# Substitutions in a nanobody against an ABM domain-containing protein

The target is an ABM domain-containing protein from a Marinimicrobia bacterium.

Target sequence: MSCIVIADFFVKPGGSEEFMEWANNDIFPGTRDYEGNVSIEAYVNQDDENQITFYEEWESRKHHEVYLEFRGTDGTMDYIEKMSENPPNIRYFDK

Starting nanobody, with both chains numbered sequentially: QVQLVEYGGGSVQAGGYLRLSCVASGSSISGYVMGWYRQAPGKERELVASIYLDVMTWYADSVKGRFTISRDNAKNTVYLQMNSLKPEDTAVYYCAAQRNRLDPIAYWGQGTQVTVSS

Co-folded model of the target and the binder:
Amino acid sequence: MSCIVIADFFVKPGGSEEFMEWANNDIFPGTRDYEGNVSIEAYVNQDDENQITFYEEWESRKHHEVYLEFRGTDGTMDYIEKMSENPPNIRYFDK
Amino acid sequence: QVQLVEYGGGSVQAGGYLRLSCVASGSSISGYVMGWYRQAPGKERELVASIYLDVMTWYADSVKGRFTISRDNAKNTVYLQMNSLKPEDTAVYYCAAQRNRLDPIAYWGQGTQVTVSS
Repeated sequence: MSCIVIADFFVKPGGSEEFMEWANNDIFPGTRDYEGNVSIEAYVNQDDENQITFYEEWESRKHHEVYLEFRGTDGTMDYIEKMSENPPNIRYFDK
Repeated sequence: QVQLVEYGGGSVQAGGYLRLSCVASGSSISGYVMGWYRQAPGKERELVASIYLDVMTWYADSVKGRFTISRDNAKNTVYLQMNSLKPEDTAVYYCAAQRNRLDPIAYWGQGTQVTVSS
């Protein structure tokens, strides 16, 4: 049984293109290689171009939590905070 | 169930500092998004800082660079370090726990008063 993770990011106006390029080029390759990741993709909300959603599948919620702790060590969380108008929202679902 | 109790409020001169603590009891806060909110008289309660997993932090623009949120899961405690305090930081500060940022707050503390005089 895998875990679906939906993470919503609320990017500062004008920053969404940069945020998407950063996610796809600089972050996601490492995420897809990380223990327990099944998939990750990012999508821009058609009704609000400053809202970006990561749709992720992980072997478990714990795998995702360990991965987030790793990202806290490499500057990723600081970049996300800098780019964000509001705090991200993360939800976990059974698949 | 979780009970949240805030400590560390008080009166301080502008430019000073305070450190707030939020001590949780009943259950662990490790799975929660923890936040500090504040409410000045006549104003709506506003989020000032939040933290998830010790690494995912967020700050309101009005406090960026001056306030730091942290947590110590071994002590079941969340902190707010408040530096370079301004009179406009005067408010009741509340600790809160929720499952994610868009869910209703599951638990509130009773609040602690912070007063910053010029």

Every structure and outcome here is computed, not measured.

## L53M and Y59N

Problem: Is it correct to say that the binder's L53M, Y59N variant outperforms the starting design in predicted binding?

Solution: Correct; it outperforms the start and becomes the template, the design that substitutions build on. In CDR2, M53 lies against target E65 and L68, as leucine does. Where tyrosine only rests on target E81, N59 makes backbone and side-chain hydrogen bonds to it. A polar partner plausibly suits this acid, though neither substitution is tested alone.

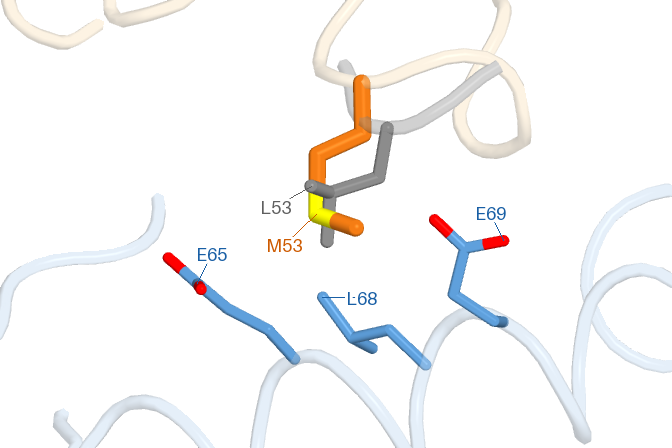
L53M is shown with the old side chain gray, the new one orange, and target E65, L68 and E69 blue. Only one of the repeated predictions is pictured each time, with dashes for its possible hydrogen bonds; only those that persist from model to model count as bonds in the text.

## Y52M and M53I

Problem: Before ordering the Y52M, M53I variant, should we expect better or worse binding?

Solution: Worse; predicted binding drops. In CDR2, M52 trades tyrosine's hydrogen bond to target R61 and contact with I90 for packing against P88. I53 keeps target L68 but loses E65. Either loss could matter.

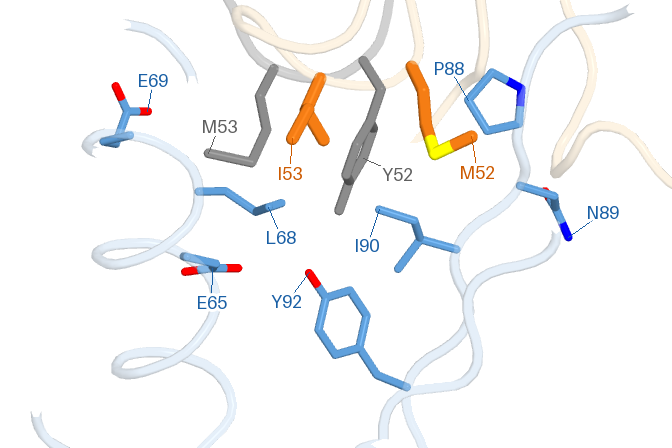
Y52M and M53I appear beside target E65, L68, P88 and I90.

## T57I

Problem: With T57I, would the modelled binder hold the target more firmly?

Solution: No, about as firmly, so T57 stays. Either side chain at this CDR2 position only grazes target E81. Binder Y52 loses its hydrogen bond to target R61, suggesting that bond is dispensable.

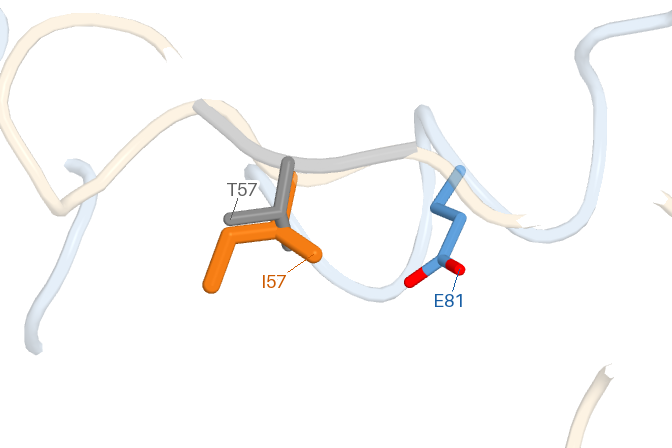
T57I appears beside target E81.

## M56Y

Problem: Is M56Y a gain, a loss or neutral for predicted binding?

Solution: A large loss. M56 in CDR2 nestles among target M77, P88 and I90, whereas the tyrosine variant cannot be placed reliably. This hydrophobic patch probably accommodates flexible methionine better than a bulky, hydroxyl-bearing ring.

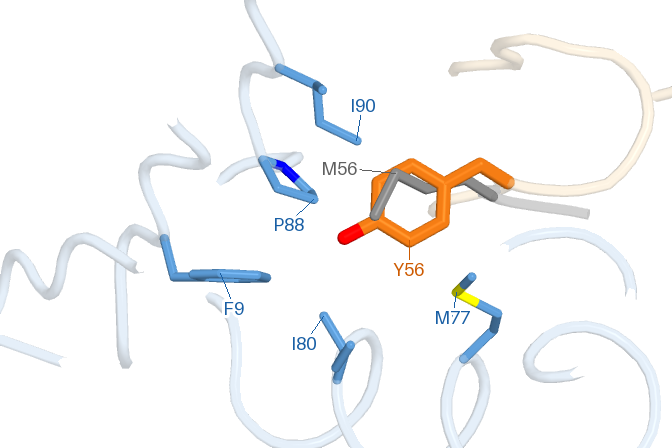
M56Y is shown with target M77, P88 and I90.

## W58H and R101V

Problem: Do W58H and R101V leave predicted binding unchanged?

Solution: No, it goes down. H58 in CDR2 still meets target N86 and P87, but its hydrogen bond moves from the backbone of S84 to that of E85. V101 in CDR3 retains arginine's contacts with target P87 and N89. The smaller ring may cover the loop less well, but its effect is not isolated.

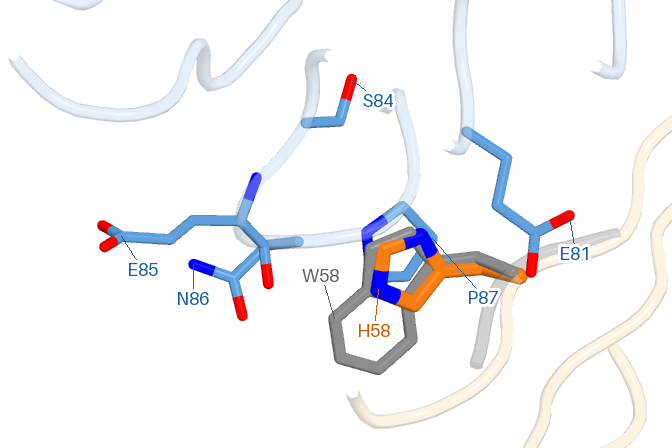
W58H appears beside target S84 through P87.

## N59D and R101D

Problem: Is it correct that the N59D, R101D variant outperforms the template in predicted binding?

Solution: Incorrect; it falls far short, with no dependable binding geometry. The template's N59 hydrogen-bonds to target E81, and its R101 lies along target P87 and N89. An aspartate facing E81 could be repelled, although either new acid may contribute.

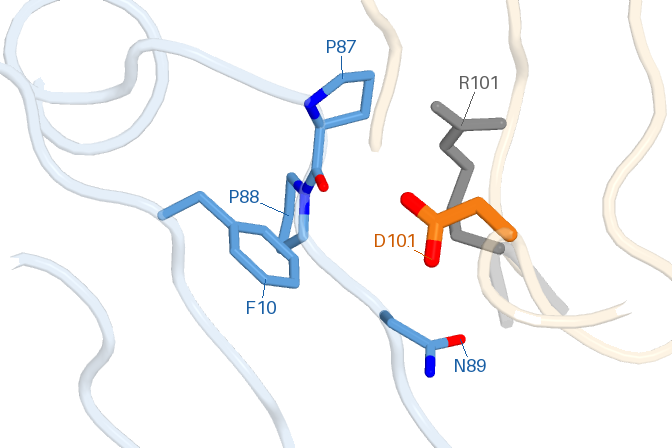
R101D is shown with target F10, P87, P88 and N89.

## W58F and L102R

Problem: If we order the W58F, L102R variant, should we expect better or worse binding?

Solution: Far worse; predicted binding drops sharply, and the new contacts are uncertain. Phenylalanine cannot supply W58's hydrogen bond to the target S84 backbone. In CDR3, arginine replaces a leucine touching target N89 and R91, possibly bringing like charges together.

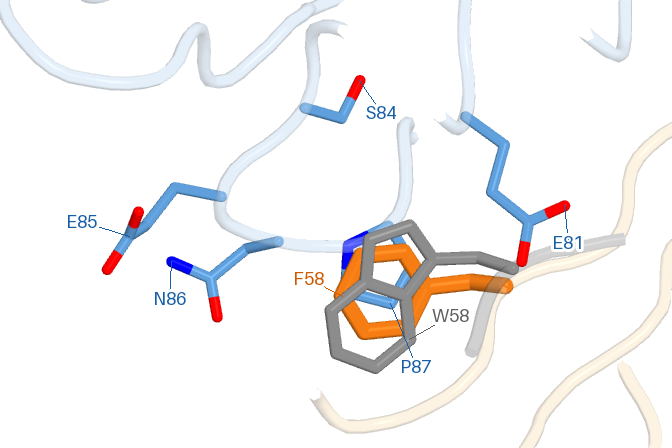
W58F appears beside target S84 through P87.

## Y52F and R101P

Problem: With Y52F and R101P, would the modelled binder hold on more firmly?

Solution: No, far less firmly, and no trustworthy complex emerges. F52 lacks the hydroxyl that bonds to target R61. Proline restricts the backbone and has no amide hydrogen, so it may disrupt position 101's backbone bond to target N89.

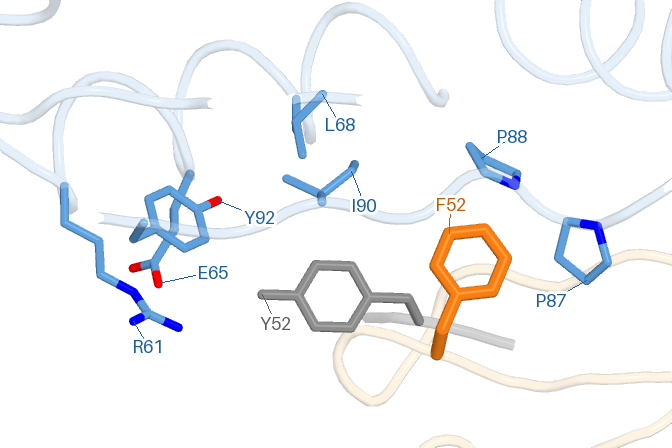
Y52F is shown with target R61, L68 and I90.

## Y52E and T57G

Problem: How should Y52E with T57G be labelled for predicted binding: gain, loss or neutral?

Solution: A large loss, with the binder's placement unresolved. Glutamate puts a charge where tyrosine meets hydrophobic target I90, which is probably costly. T57 hardly reaches the target, but glycine could loosen CDR2.

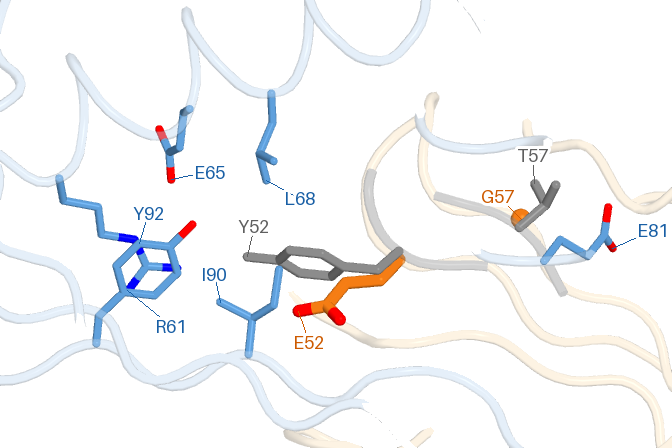
Y52E and T57G appear with target R61, E81 and I90.

## S50T

Problem: Does S50T leave predicted binding unchanged?

Solution: No, it goes up, and this variant becomes the template. Both serine and threonine at this CDR2 position touch target P87, and the added methyl may fit the proline ring more snugly. An unfavorable approach between binder D61 and target E85 also disappears.

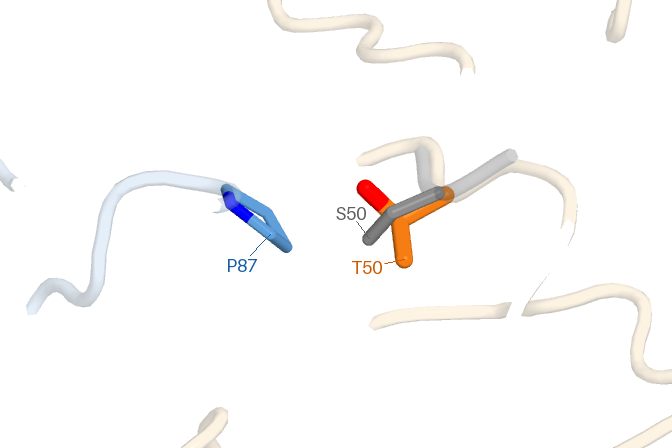
S50T is shown with target P87.

## Y52F and N100F

Problem: Is it correct that the Y52F, N100F variant outperforms the template in predicted binding?

Solution: Incorrect; it is on par, and the template stands. F52 keeps target I90 and adds L68, while F100 in CDR3 keeps target R91 but loses N89. The tyrosine hydroxyl seems unnecessary, casting suspicion on proline in the earlier Y52F, R101P variant.

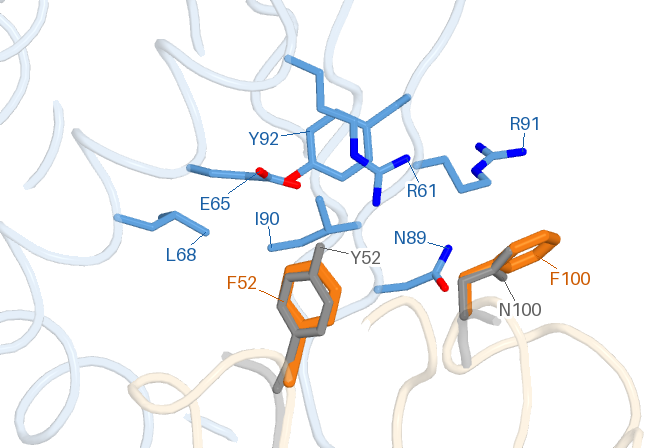
Y52F and N100F appear with target L68, N89, I90 and R91.

## M53F and R101S

Problem: We are considering ordering the M53F, R101S variant. Is it predicted to bind better or worse?

Solution: Far worse. F53 keeps target L68 but exchanges E65 and E69 for I90 and Y92. S101 adds a hydrogen bond to the target P88 backbone. Meanwhile, binder Y52 leaves target I90, and binder W58 loses its bond to target S84. The new ring may crowd CDR2, though the pair leaves the cause open.

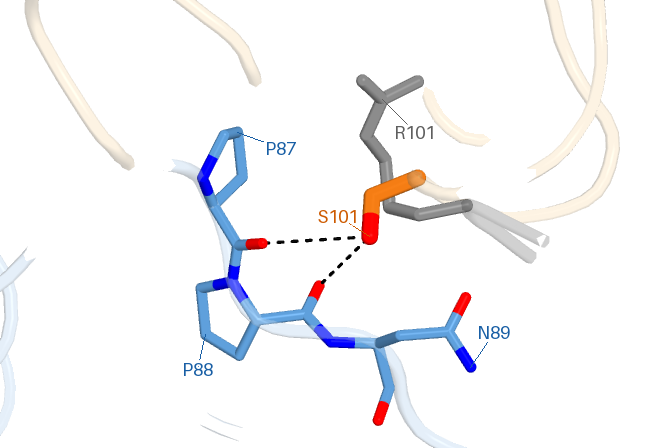
R101S appears beside target P87, P88 and N89.

## W58Y and N59R

Problem: Given W58Y and N59R, would the modelled binder grip more firmly?

Solution: No, about as firmly, so neither is kept. R59 turns asparagine's side-chain hydrogen bond with target E81 into a salt bridge. Y58 bonds to the backbone of target E85 instead of S84, and binder T50 loses target P87. Gains and losses may cancel.

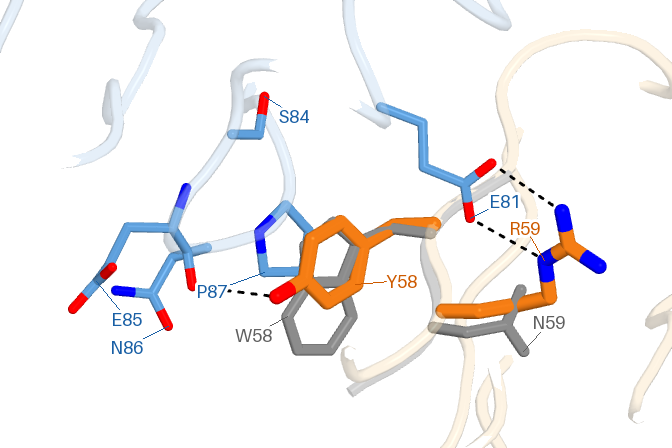
W58Y and N59R are shown with target E81 and S84 through P87.

## V55L and L102I

Problem: Is V55L with L102I a gain, a loss or neutral for predicted binding?

Solution: A large loss, leaving no reliable contacts to explain it. In the template, V55 in CDR2 meets target L68, E69 and G72, while L102 meets target N89 and R91. Both substitutions preserve hydrophobicity, so size or branching probably matters at one site or both.

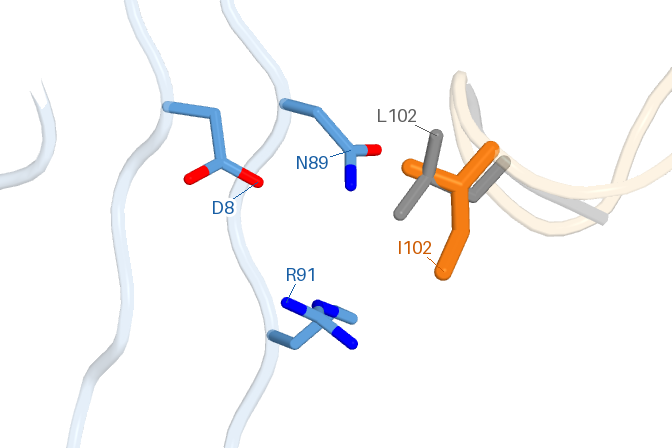
L102I appears beside target D8, N89 and R91.

## N100G and R101P

Problem: Do N100G and R101P leave predicted binding unchanged?

Solution: No, it falls steeply. G100 only brushes target N89, whereas asparagine rests against both N89 and R91. P101 touches target P87 through N89 but lacks the backbone hydrogen bond to N89. Packing alone may not secure CDR3 to this strand.

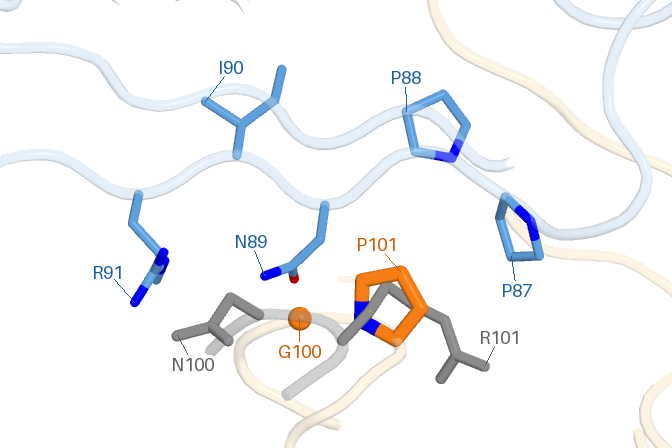
N100G and R101P are shown with target P87 through R91.

## Y52M and R101S

Problem: Is it correct that the Y52M, R101S variant outperforms the template in predicted binding?

Solution: Correct, and it becomes the template. M52 preserves the contact with target I90. S101 gives up target P87 but keeps the backbone bond to N89 and adds a hydrogen bond to the P88 backbone, a role suited to a short hydroxyl side chain. Binder L102 gains target F10 and a backbone bond to N89. Each substitution fares poorly when paired with a replacement of M53, suggesting that losing M53 explains those earlier results.

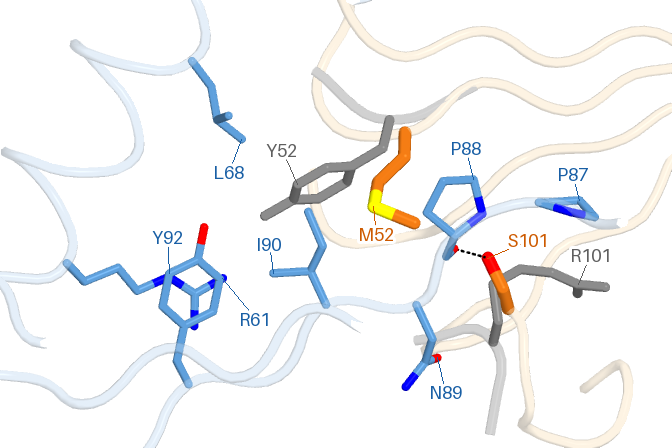
Y52M and R101S appear with target P88, N89 and I90.

## N59R and N100L

Problem: Suppose we order the N59R, N100L variant. Should we expect better or worse binding?

Solution: Better; predicted binding improves, and both enter the template. R59 retains the backbone bond to target E81 and pairs with its negative charge. Position 100 shifts from target N89 to R91, whose aliphatic stem may suit leucine. This comparison cannot divide the credit.

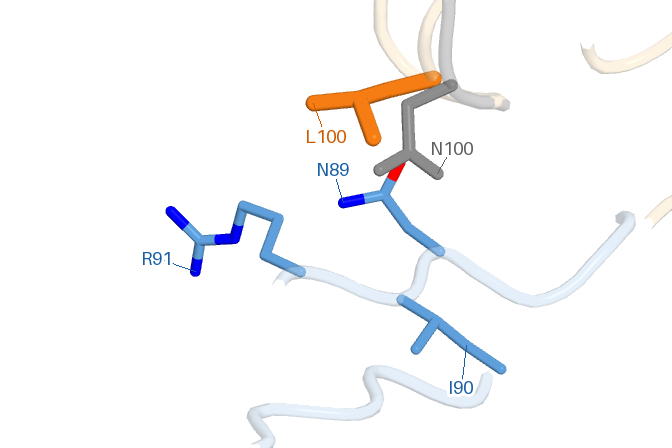
N100L appears beside target N89, I90 and R91.

## R59N

Problem: With R59N, would the modelled binder hold the target more firmly?

Solution: No, less firmly. The salt bridge to target E81 reverts to a hydrogen bond, while the backbone bond remains. This isolates arginine's benefit and points to charge pairing as the likely reason.

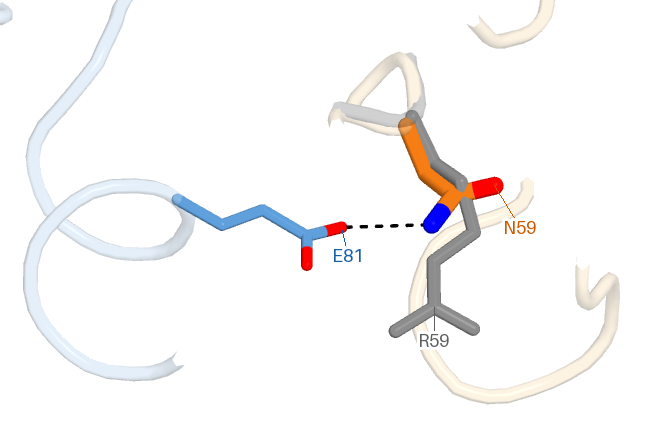
R59N is shown with target E81.

## R59N and L100T

Problem: Which label fits R59N with L100T for predicted binding: gain, loss or neutral?

Solution: Loss. The salt bridge to target E81 again disappears. T100 trades leucine's contact with target R91 for a hydrogen bond to N89, which apparently does not compensate.

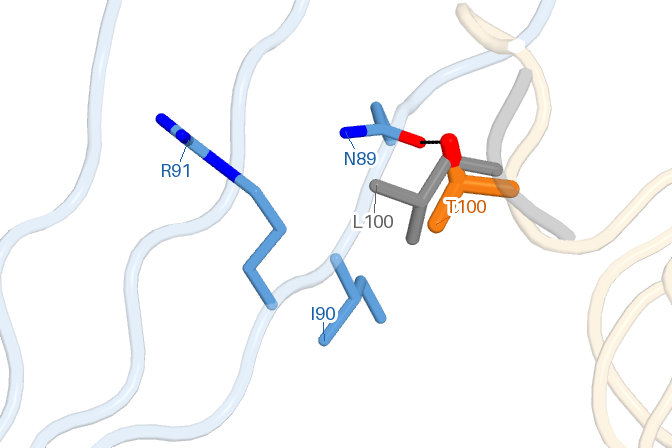
L100T appears beside target N89, I90 and R91.

## What the predictions favor

The best design carries S50T, Y52M, L53M, Y59R, N100L and R101S. It is predicted to bind far better than the start, with a confidently modelled interface.

Final sequence: QVQLVEYGGGSVQAGGYLRLSCVASGSSISGYVMGWYRQAPGKERELVATIMMDVMTWRADSVKGRFTISRDNAKNTVYLQMNSLKPEDTAVYYCAAQRLSLDPIAYWGQGTQVTVSS

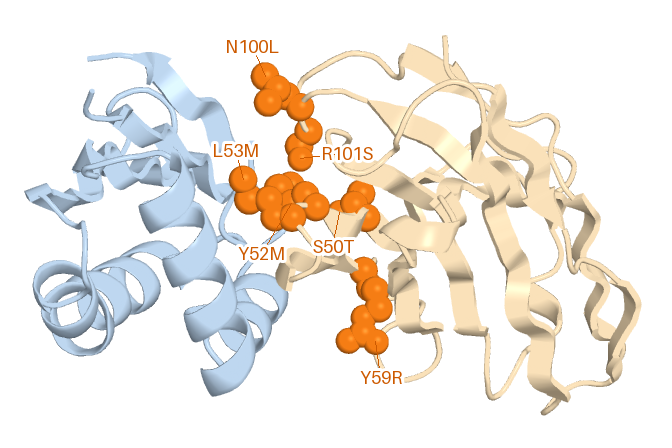
The whole complex shows the target pale blue, the binder pale orange and the substituted side chains as orange spheres.

In CDR2, the predictions favor flexible hydrophobic side chains: M52, M53 and M56 together cover target M77, P88, I90 and Y92. They also favor T50 against target P87, W58 along the target's S84 to P87 loop, and positively charged R59 opposite target E81.

In CDR3, they favor backbone hydrogen bonds from positions 101 and 102 to target N89. Small, polar S101 reaches the target P88 backbone, flanked by leucines against target R91 and F10.

The predictions argue most directly against tyrosine at binder position 56. From paired substitutions, and so less certainly, they discourage proline at 101, acids at 52, 59 or 101, glycine at 57 or 100, histidine or phenylalanine at 58, and reshaping M53, V55 or L102.